Engineer: How does an antibody grip a patch where an exposed tyrosine sits among glutamines and charged side chains? The target is the PTS system cellobiose-specific IIB component from Erysipelotrichales.

Target sequence: MNILLVCACGASTSILVEAMKNALTESEADWFIEAKSIQEVKESVGKYDVILMAPQIRYQRKMLEEIAAPYDIRVLDIDSVAYGTCNGEKILNSVRSL

Starting antibody Fv: VH: EVQLVESGAEVKKPGSSVKVSCKASGYTFTDYWIHWVRQAPGQGLEWMGGIDPDYDKLYYAQKFQGRVTITADESTSTAYMELSSLRSEDTAVYYCARITQSDDPDEYVWGQGTTVTVSS VL: QSALTQPASVSGSLGQSVTISCTGTSSGIGGGGKVSWYQQHPGKAPNLMIYENKRPSGVSNRFSGSKSGNTASLTISGLQAEDEADYYCSSVTIEGEIVFGGGTKLTVL

Modelled complex:
């Protein structure tokens, strides 16, 4: 599973990505998680299986959906409380329920 | 020309509800979120919530959770905000707005506002 | 409580410059939160003047925006009588809520 987090991508983003990695189970050990800004996504979206959309960029959903559509990639909202509290486990649950 | 046109002024009694409309024109309605922002007399701007008409996604400000209902009708390009259990402190101007948070500042559009007065 | 703090009022003389501050938190503005500035004349809807450092079409280059640390600033140069208005900063929280500062009344002397 290749997971892309699309965010505003300030300093706190690496903390959240690490929280998500730390919440992975042994069966998920080969899952790949990284974060990119919406500008960066246009250059590399084809390698991902799912895109997670951070709350700060939700108002640009249409643009993100257009970038993802040629590759048939799901775009999922991240729960706002989980994002704000850095709850990597709760964020991963959205991917696990696909 | 992109426009957001709101419904007319309302006078309401405490405990009742109000529903304000916001008709969009000059663009594809489902391409942008519509937000609701209110301003009590002599006070600042206060975000109430927003809707994505394409996916019917909703986010409400915590203060208004349980009292505000935001909807959209694609067939008429119209967003609605309904506020229930009105109190005198709900007297305000209610704006609808296209707030994009994008690098293109020309995408921002505001309605002219709807005055809602709550009085006994 | 508003997460964005503005001075209640500022004043300046015709032709001078003023700066209006907007201070947020290290996780908000300091963490990369984007800042908008609105002008509002009495009885009118807010009008976007600046998104970050970008002006909408039709907004004078006398208006500029900057950001450093937790603080965003709106600078208005060459003050004119019509600049007398209320000014609001706005941003988006880490949780995706839109927030506004308390507003600043600009008086042109």
């Amino acid at each position: 599973m290749n997971i892309l987090l699309v965010c505003a991508c300030g300093a706190s983003t690496s903390i959240l990505v690490e929280a998500m990695k730390n919440a992975l189970t042994e069966s998920e050990a080969d899952w790949f998680i990284e974060a990119k800004s919406i500008q960066e996504v246009k250059e590399s979206v084809g390698k991902y299986d799912v895109i997670l959309m951070a709350p700060q960029i939700r108002y640009q959903r249409k643009m993100l959906e257009e970038i993802a559509a040629p590759y048939d990639i799901r775009v999922l909202d991240i729960d706002s409380v989980a994002y704000g509290t850095c709850n990597g486990e709760k964020i991963l649950n959205s991917v696990r329920s696909l | 020309e992109v426009q957001l046109v709101e419904s007319g002024a309302e006078v309401k009694k405490p405990g009742s509800s109000v529903k304000v409309s916001c008709k969009a024109s000059g663009y594809t309605f489902t391409d942008y979120w519509i937000h609701w922002v209110r301003q009590a007399p002599g006070q600042g701007l206060e975000w109430m919530g927003g809707i994505d008409p394409d996916y019917d996604k909703l986010y409400y400000a915590q203060k208004f959770q349980g009292r505000v209902t935001i909807t959209a009708d694609e067939s008429t390009s119209t967003a609605y905000m309904e506020l229930s259990s009105l109190r005198s402190e709900d007297t305000a101007v209610y704006y609808c707005a296209r707030i994009t948070q994008s690098d293109d500042p020309d995408e921002y559009v505001w309605g002219q506002g709807t005055t809602v007065t709550v009085s006994s | 409580q508003s997460a964005l703090t503005q001075p209640a009022s500022v004043s300046g003389s015709l032709g001078q410059s003023v700066t209006i501050s907007c201070t947020g938190t290290s996780s908000g503005i300091g963490g990369g939160g984007k800042v908008s500035w609105y002008q509002q004349h009495p009885g009118k809807a807010p009008n976007l003047m600046i998104y970050e450092n970008k002006r909408p079409s039709g907004v004078s280059n006398r208006f500029s925006g900057s950001k450093s640390g937790n603080t965003a600033s709106l600078t208005i140069s060459g003050l004119q009588a019509e600049d007398e208005a209320d000014y609001y900063c706005s941003s988006v929280t880490i949780e995706g809520e839109i927030v506004f500062g308390g507003g600043t009344k600009l008086t042109v002397l």

Analyst: It has to cover nonpolar surface while giving polar groups partners in place of water. All structures and binding effects here are computed from modelled interfaces, not measured. Numbering runs sequentially along each chain.

Engineer: What does heavy-chain W33L do?

Analyst: Predicted affinity falls sharply. The tryptophan lies against target R58 and Y59, whereas the leucine variant has no reliably modelled placement. Leucine probably cannot replace the broad, flat ring. The start remains the working design.

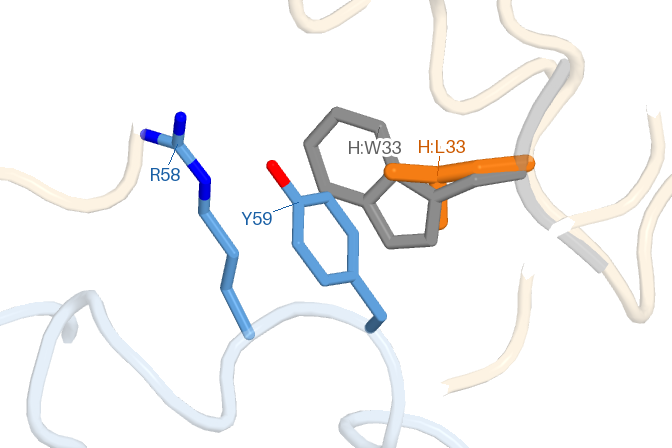
Heavy-chain W33L beside target R58 and Y59, with the old side chain gray, the new one orange and target residues blue. Each close-up shows one of several predicted models, with close polar atoms joined by dashes; some don't hold up in repeat predictions, and the text doesn't count them.

Engineer: And light-chain G28D?

Analyst: It ranks about level and is not kept. Glycine has no consistent contact, and aspartate only grazes target Q56. New packing elsewhere on target Q56 and Q60 may offset a lost salt bridge between heavy-chain D52 and target R61.

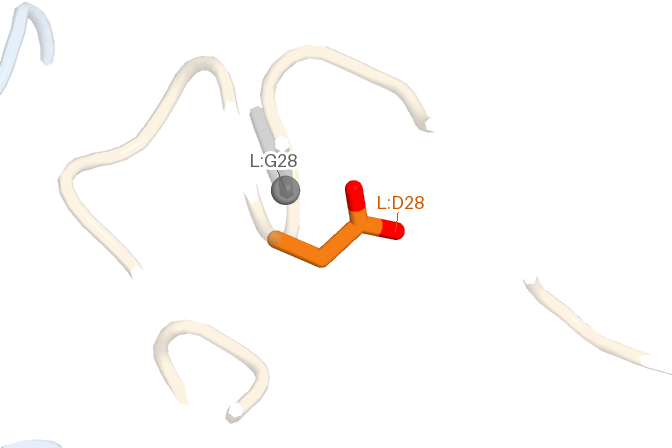
Light-chain G28D, with no target residue close enough to draw.

Engineer: What about light-chain E95L?

Analyst: Computed binding holds steady, so the working design stands. Either residue rests on target S80 and hydrogen-bonds through its backbone to target R58 and S80, which suggests the charge matters little.

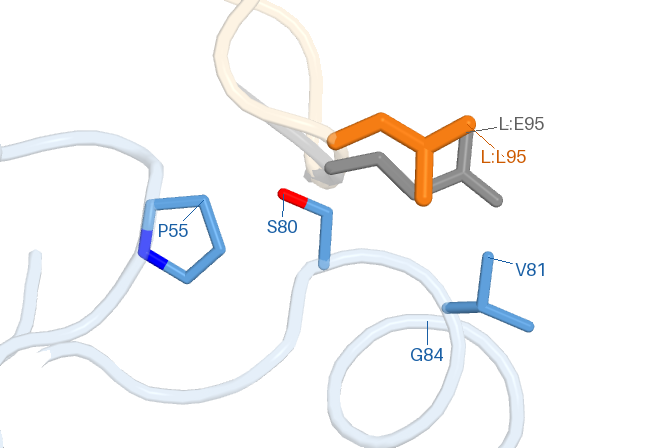
Light-chain E95L near target P55, S80, V81 and G84.

Engineer: How does light-chain I98L fare?

Analyst: It scores alongside the working design. Both isomers press against target Y59, apparently supplying similar hydrocarbon surface. Isoleucine stays.

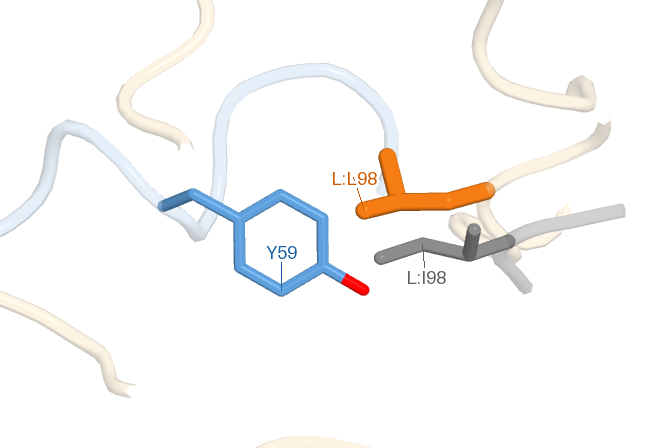
Light-chain I98L beside target Y59.

Engineer: Suppose heavy-chain Y55R+L58A comes with light-chain E95L?

Analyst: Predicted affinity rises, and this becomes the working design. Heavy-chain Y55 lies against target R61 and E65. Arginine keeps the R61 packing, despite their like charges, and forms a salt bridge with E65. Heavy-chain position 58 has no steady contact either way, light-chain L95 preserves the earlier contacts, and light-chain V92 gains packing on target Y59. The salt bridge plausibly helps, but no variant isolates it.

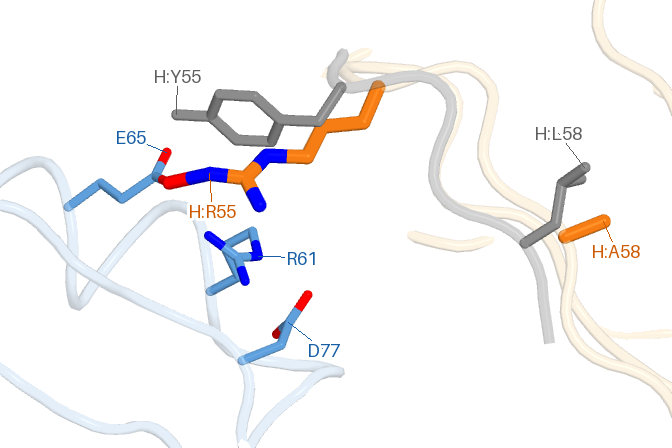
Heavy-chain Y55R+L58A with target R61, E65 and D77.

Engineer: What happens with heavy-chain I99L?

Analyst: It ranks better and is carried forward. Neither residue at this CDR-H3 position steadily touches the target, and heavy-chain Q101 loses its backbone hydrogen bond to target Q60. The contacts do not explain the gain.

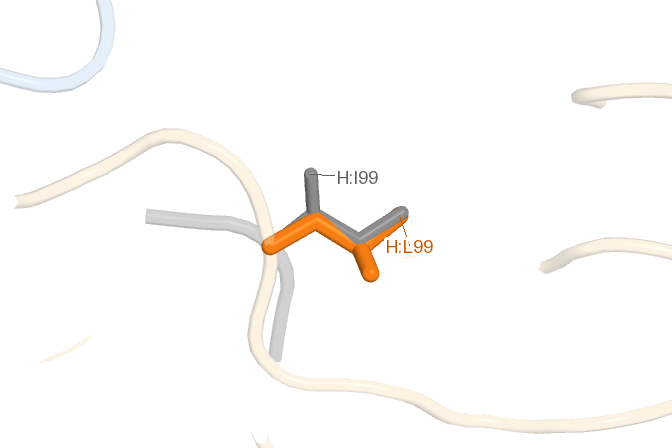
Heavy-chain I99L, with no target residue within drawing range.

Engineer: And heavy-chain W33Y+Q101G+S102D?

Analyst: Predicted affinity is essentially unchanged, and none is adopted. The tyrosine keeps tryptophan's contact with target Y59 but not R58. Glycine, like glutamine, only skims target Y59 and Q60, while aspartate trades serine's faint Q60 contact for a place near the like-charged target E66. Gains elsewhere, including a salt bridge from heavy-chain D52 to target R61, may balance lost light-chain contacts.

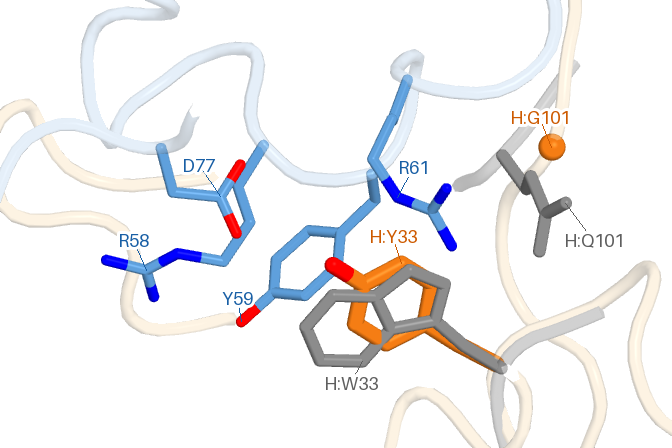
Heavy-chain W33Y+Q101G near target R58, Y59, R61 and D77, with the old binder laid onto the new pose.

Engineer: What of heavy-chain Y59F with light-chain S27K+G96P?

Analyst: Computed binding goes down steeply, and the variant is dropped. Beforehand, heavy-chain Y59 leans on target R58, light-chain S27 brushes target Q56, and the light-chain G96 backbone hydrogen-bonds to target R58 and Y59. Afterwards, no dependable arrangement emerges. Proline restricts the backbone and lacks an amide hydrogen, so it may disrupt CDR-L3, though the other mutations could contribute.

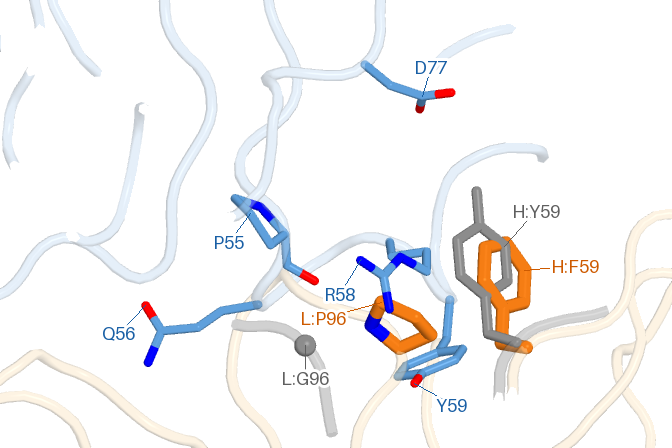
Light-chain G96P and heavy-chain Y59F laid onto the earlier pose, near target P55, Q56, R58, Y59 and D77.

Engineer: How about heavy-chain H35T+Y59E with light-chain G96W?

Analyst: That scores far below the working design, which stays. Threonine largely gives up histidine's packing on target Y59, while glutamate replaces packing on target R58 with a salt bridge. Tryptophan spreads over target P55, Q56, S80 and Y83, but lacks glycine's backbone bond to target Y59. Neighbouring light-chain L95 also loses its backbone bonds. The added bulk may displace the loop, although the blame cannot be apportioned.

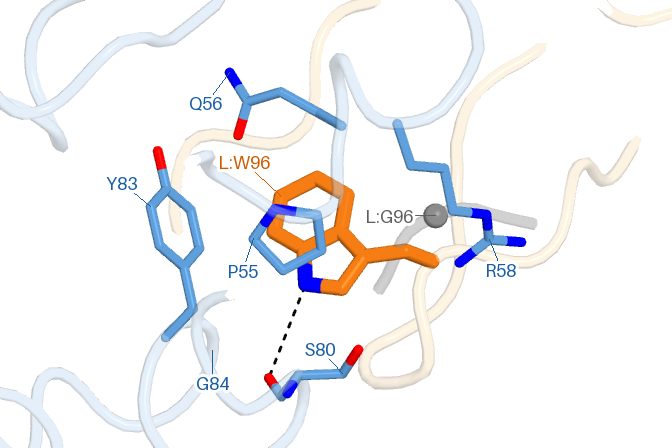
Light-chain G96W among target P55, Q56, R58, S80, Y83 and G84.

Engineer: What does heavy-chain Y108D do?

Analyst: The ranking hardly moves, consistent with neither residue making steady target contact. Tyrosine remains.

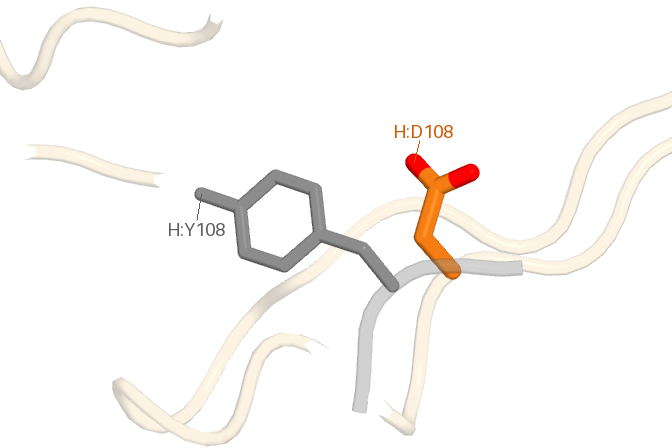
Heavy-chain Y108D, with no target residue near enough to show.

Engineer: And heavy-chain Q101Y with light-chain S27Y+V92Q?

Analyst: The combination is predicted to destabilize the complex greatly and is set aside. Heavy-chain Y101 turns a glancing contact with target Y59 into packing, while light-chain Y27 loses serine's slight touch on target Q56. Light-chain Q92 keeps valine's packing on target Q56 and Y59 and adds a hydrogen bond to the Q56 backbone. However, the backbone bond between light-chain G31 and target G10 disappears. That loss, or burying a polar amide, might be responsible.

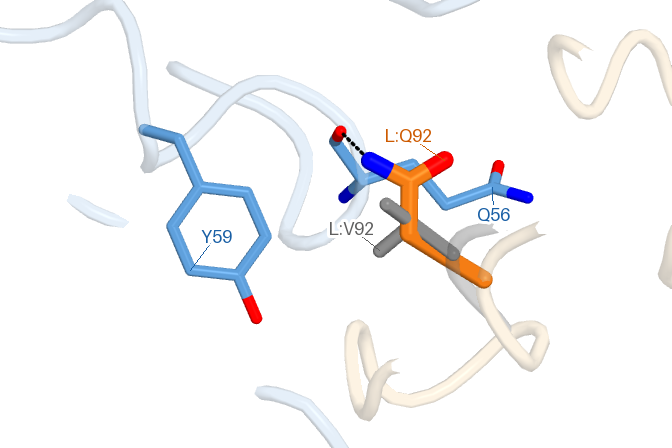
Light-chain V92Q beside target Q56 and Y59.

Engineer: What about heavy-chain S102A?

Analyst: Computed binding stays about level, and serine is retained. Serine just reaches target Q60, and alanine just reaches target Q60 and M63, so the hydroxyl seems dispensable.

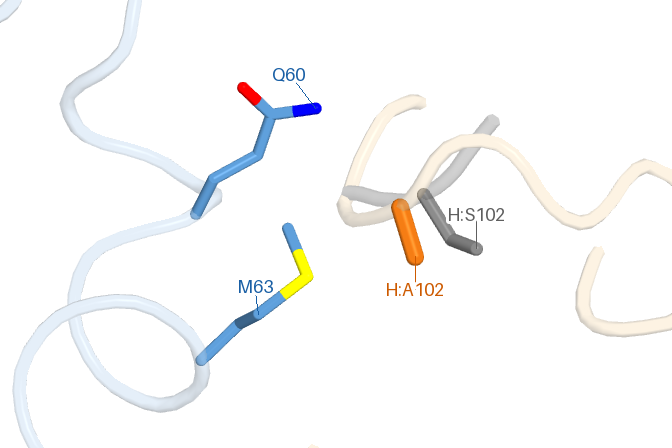
Heavy-chain S102A near target Q60 and M63.

Engineer: How does light-chain G28D fare on the current working design?

Analyst: Predicted affinity rises, and the mutation is kept. A marginal contact with target Q56 becomes a hydrogen bond from the light-chain D28 backbone. Heavy-chain D103 gains a hydrogen bond to target Q60, though light-chain I94 and L95 lose packing on target Y83 and S80. Since the same mutation is neutral in the starting design, its value appears to depend on the intervening changes.

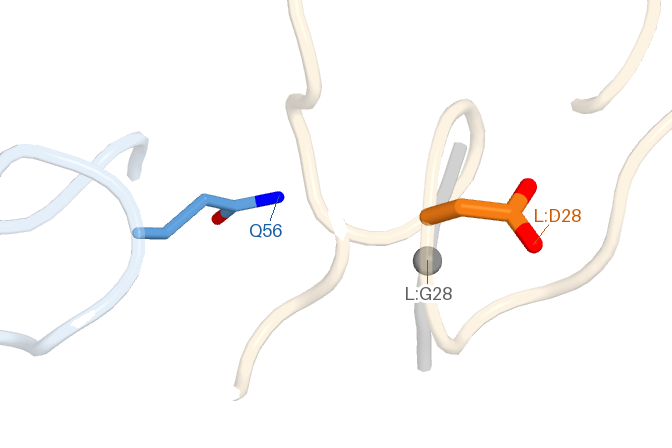
Light-chain G28D beside target Q56.

Engineer: What happens with heavy-chain W33F+I34M+Q101Y?

Analyst: It ranks about the same and is not adopted. Phenylalanine covers target R58 and Y59 as tryptophan does, position 34 still lacks steady contact, and tyrosine settles against target Y59, which glutamine only skims. Salt bridges form with target R61 and E65, while one with target K62 and a hydrogen bond to target Q60 vanish, perhaps an even trade.

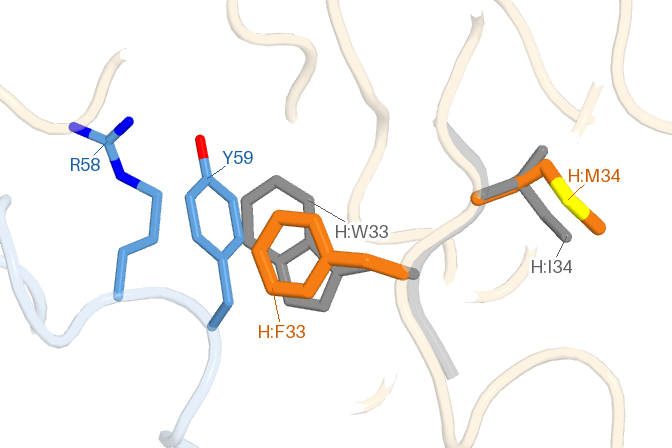
Heavy-chain W33F+I34M near target R58 and Y59, with the old binder laid onto the new pose.

Engineer: And heavy-chain I34M alone?

Analyst: Predicted affinity barely shifts, so isoleucine stays. Neither residue consistently meets the target. Heavy-chain T100 gains packing on target Y59, while heavy-chain D103 loses its bond to target Q60.

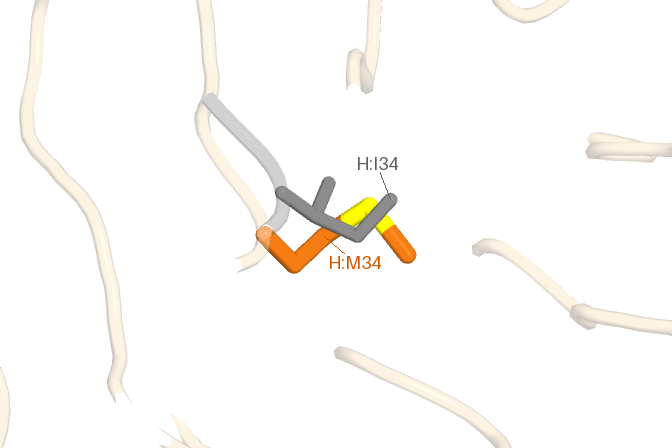
Heavy-chain I34M, with no target residue close enough to draw.

Engineer: Which design ranks best overall?

Analyst: The one carrying heavy-chain Y55R+L58A+I99L and light-chain G28D+E95L. It scores far above the start, with moderate confidence in its predicted interface.

Its sequence: VH: EVQLVESGAEVKKPGSSVKVSCKASGYTFTDYWIHWVRQAPGQGLEWMGGIDPDRDKAYYAQKFQGRVTITADESTSTAYMELSSLRSEDTAVYYCARLTQSDDPDEYVWGQGTTVTVSS VL: QSALTQPASVSGSLGQSVTISCTGTSSDIGGGGKVSWYQQHPGKAPNLMIYENKRPSGVSNRFSGSKSGNTASLTISGLQAEDEADYYCSSVTILGEIVFGGGTKLTVL

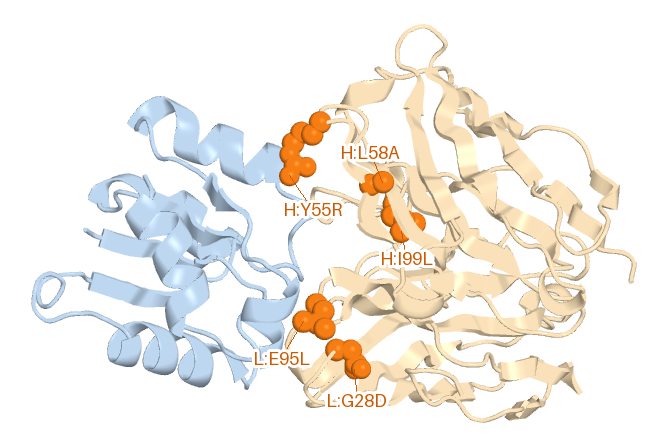
The final complex, with the target pale blue, the binder pale orange and side chains that differ from the start as orange spheres.

Engineer: So what does this target want from a binder?

Analyst: The predictions favor close packing around target R58 and Y59. Heavy-chain position 33 appears to need an aromatic ring: tryptophan serves, and phenylalanine or tyrosine is tolerated alongside other mutations. Heavy-chain H35 and light-chain isoleucine or leucine at 98 also meet target Y59, while heavy-chain Y59 covers target R58.

Around that centre, they favor polar partners: heavy-chain D54 for target K62, heavy-chain D103 for target Q60, and heavy-chain R55 for an acidic residue, target D77 in the final model. Light-chain D28 and V92 make backbone bonds to target Q56, as light-chain G96 does to target Y59. Leucine is preferred at heavy-chain 99, for reasons the contacts leave open.

They disfavor leucine at heavy-chain 33. Less certainly, because the evidence comes from combined mutations, they argue against proline or tryptophan at light-chain 96, glutamine at light-chain 92, and replacing heavy-chain H35 or Y59. Extra contacts that come at the expense of existing backbone hydrogen bonds deserve caution.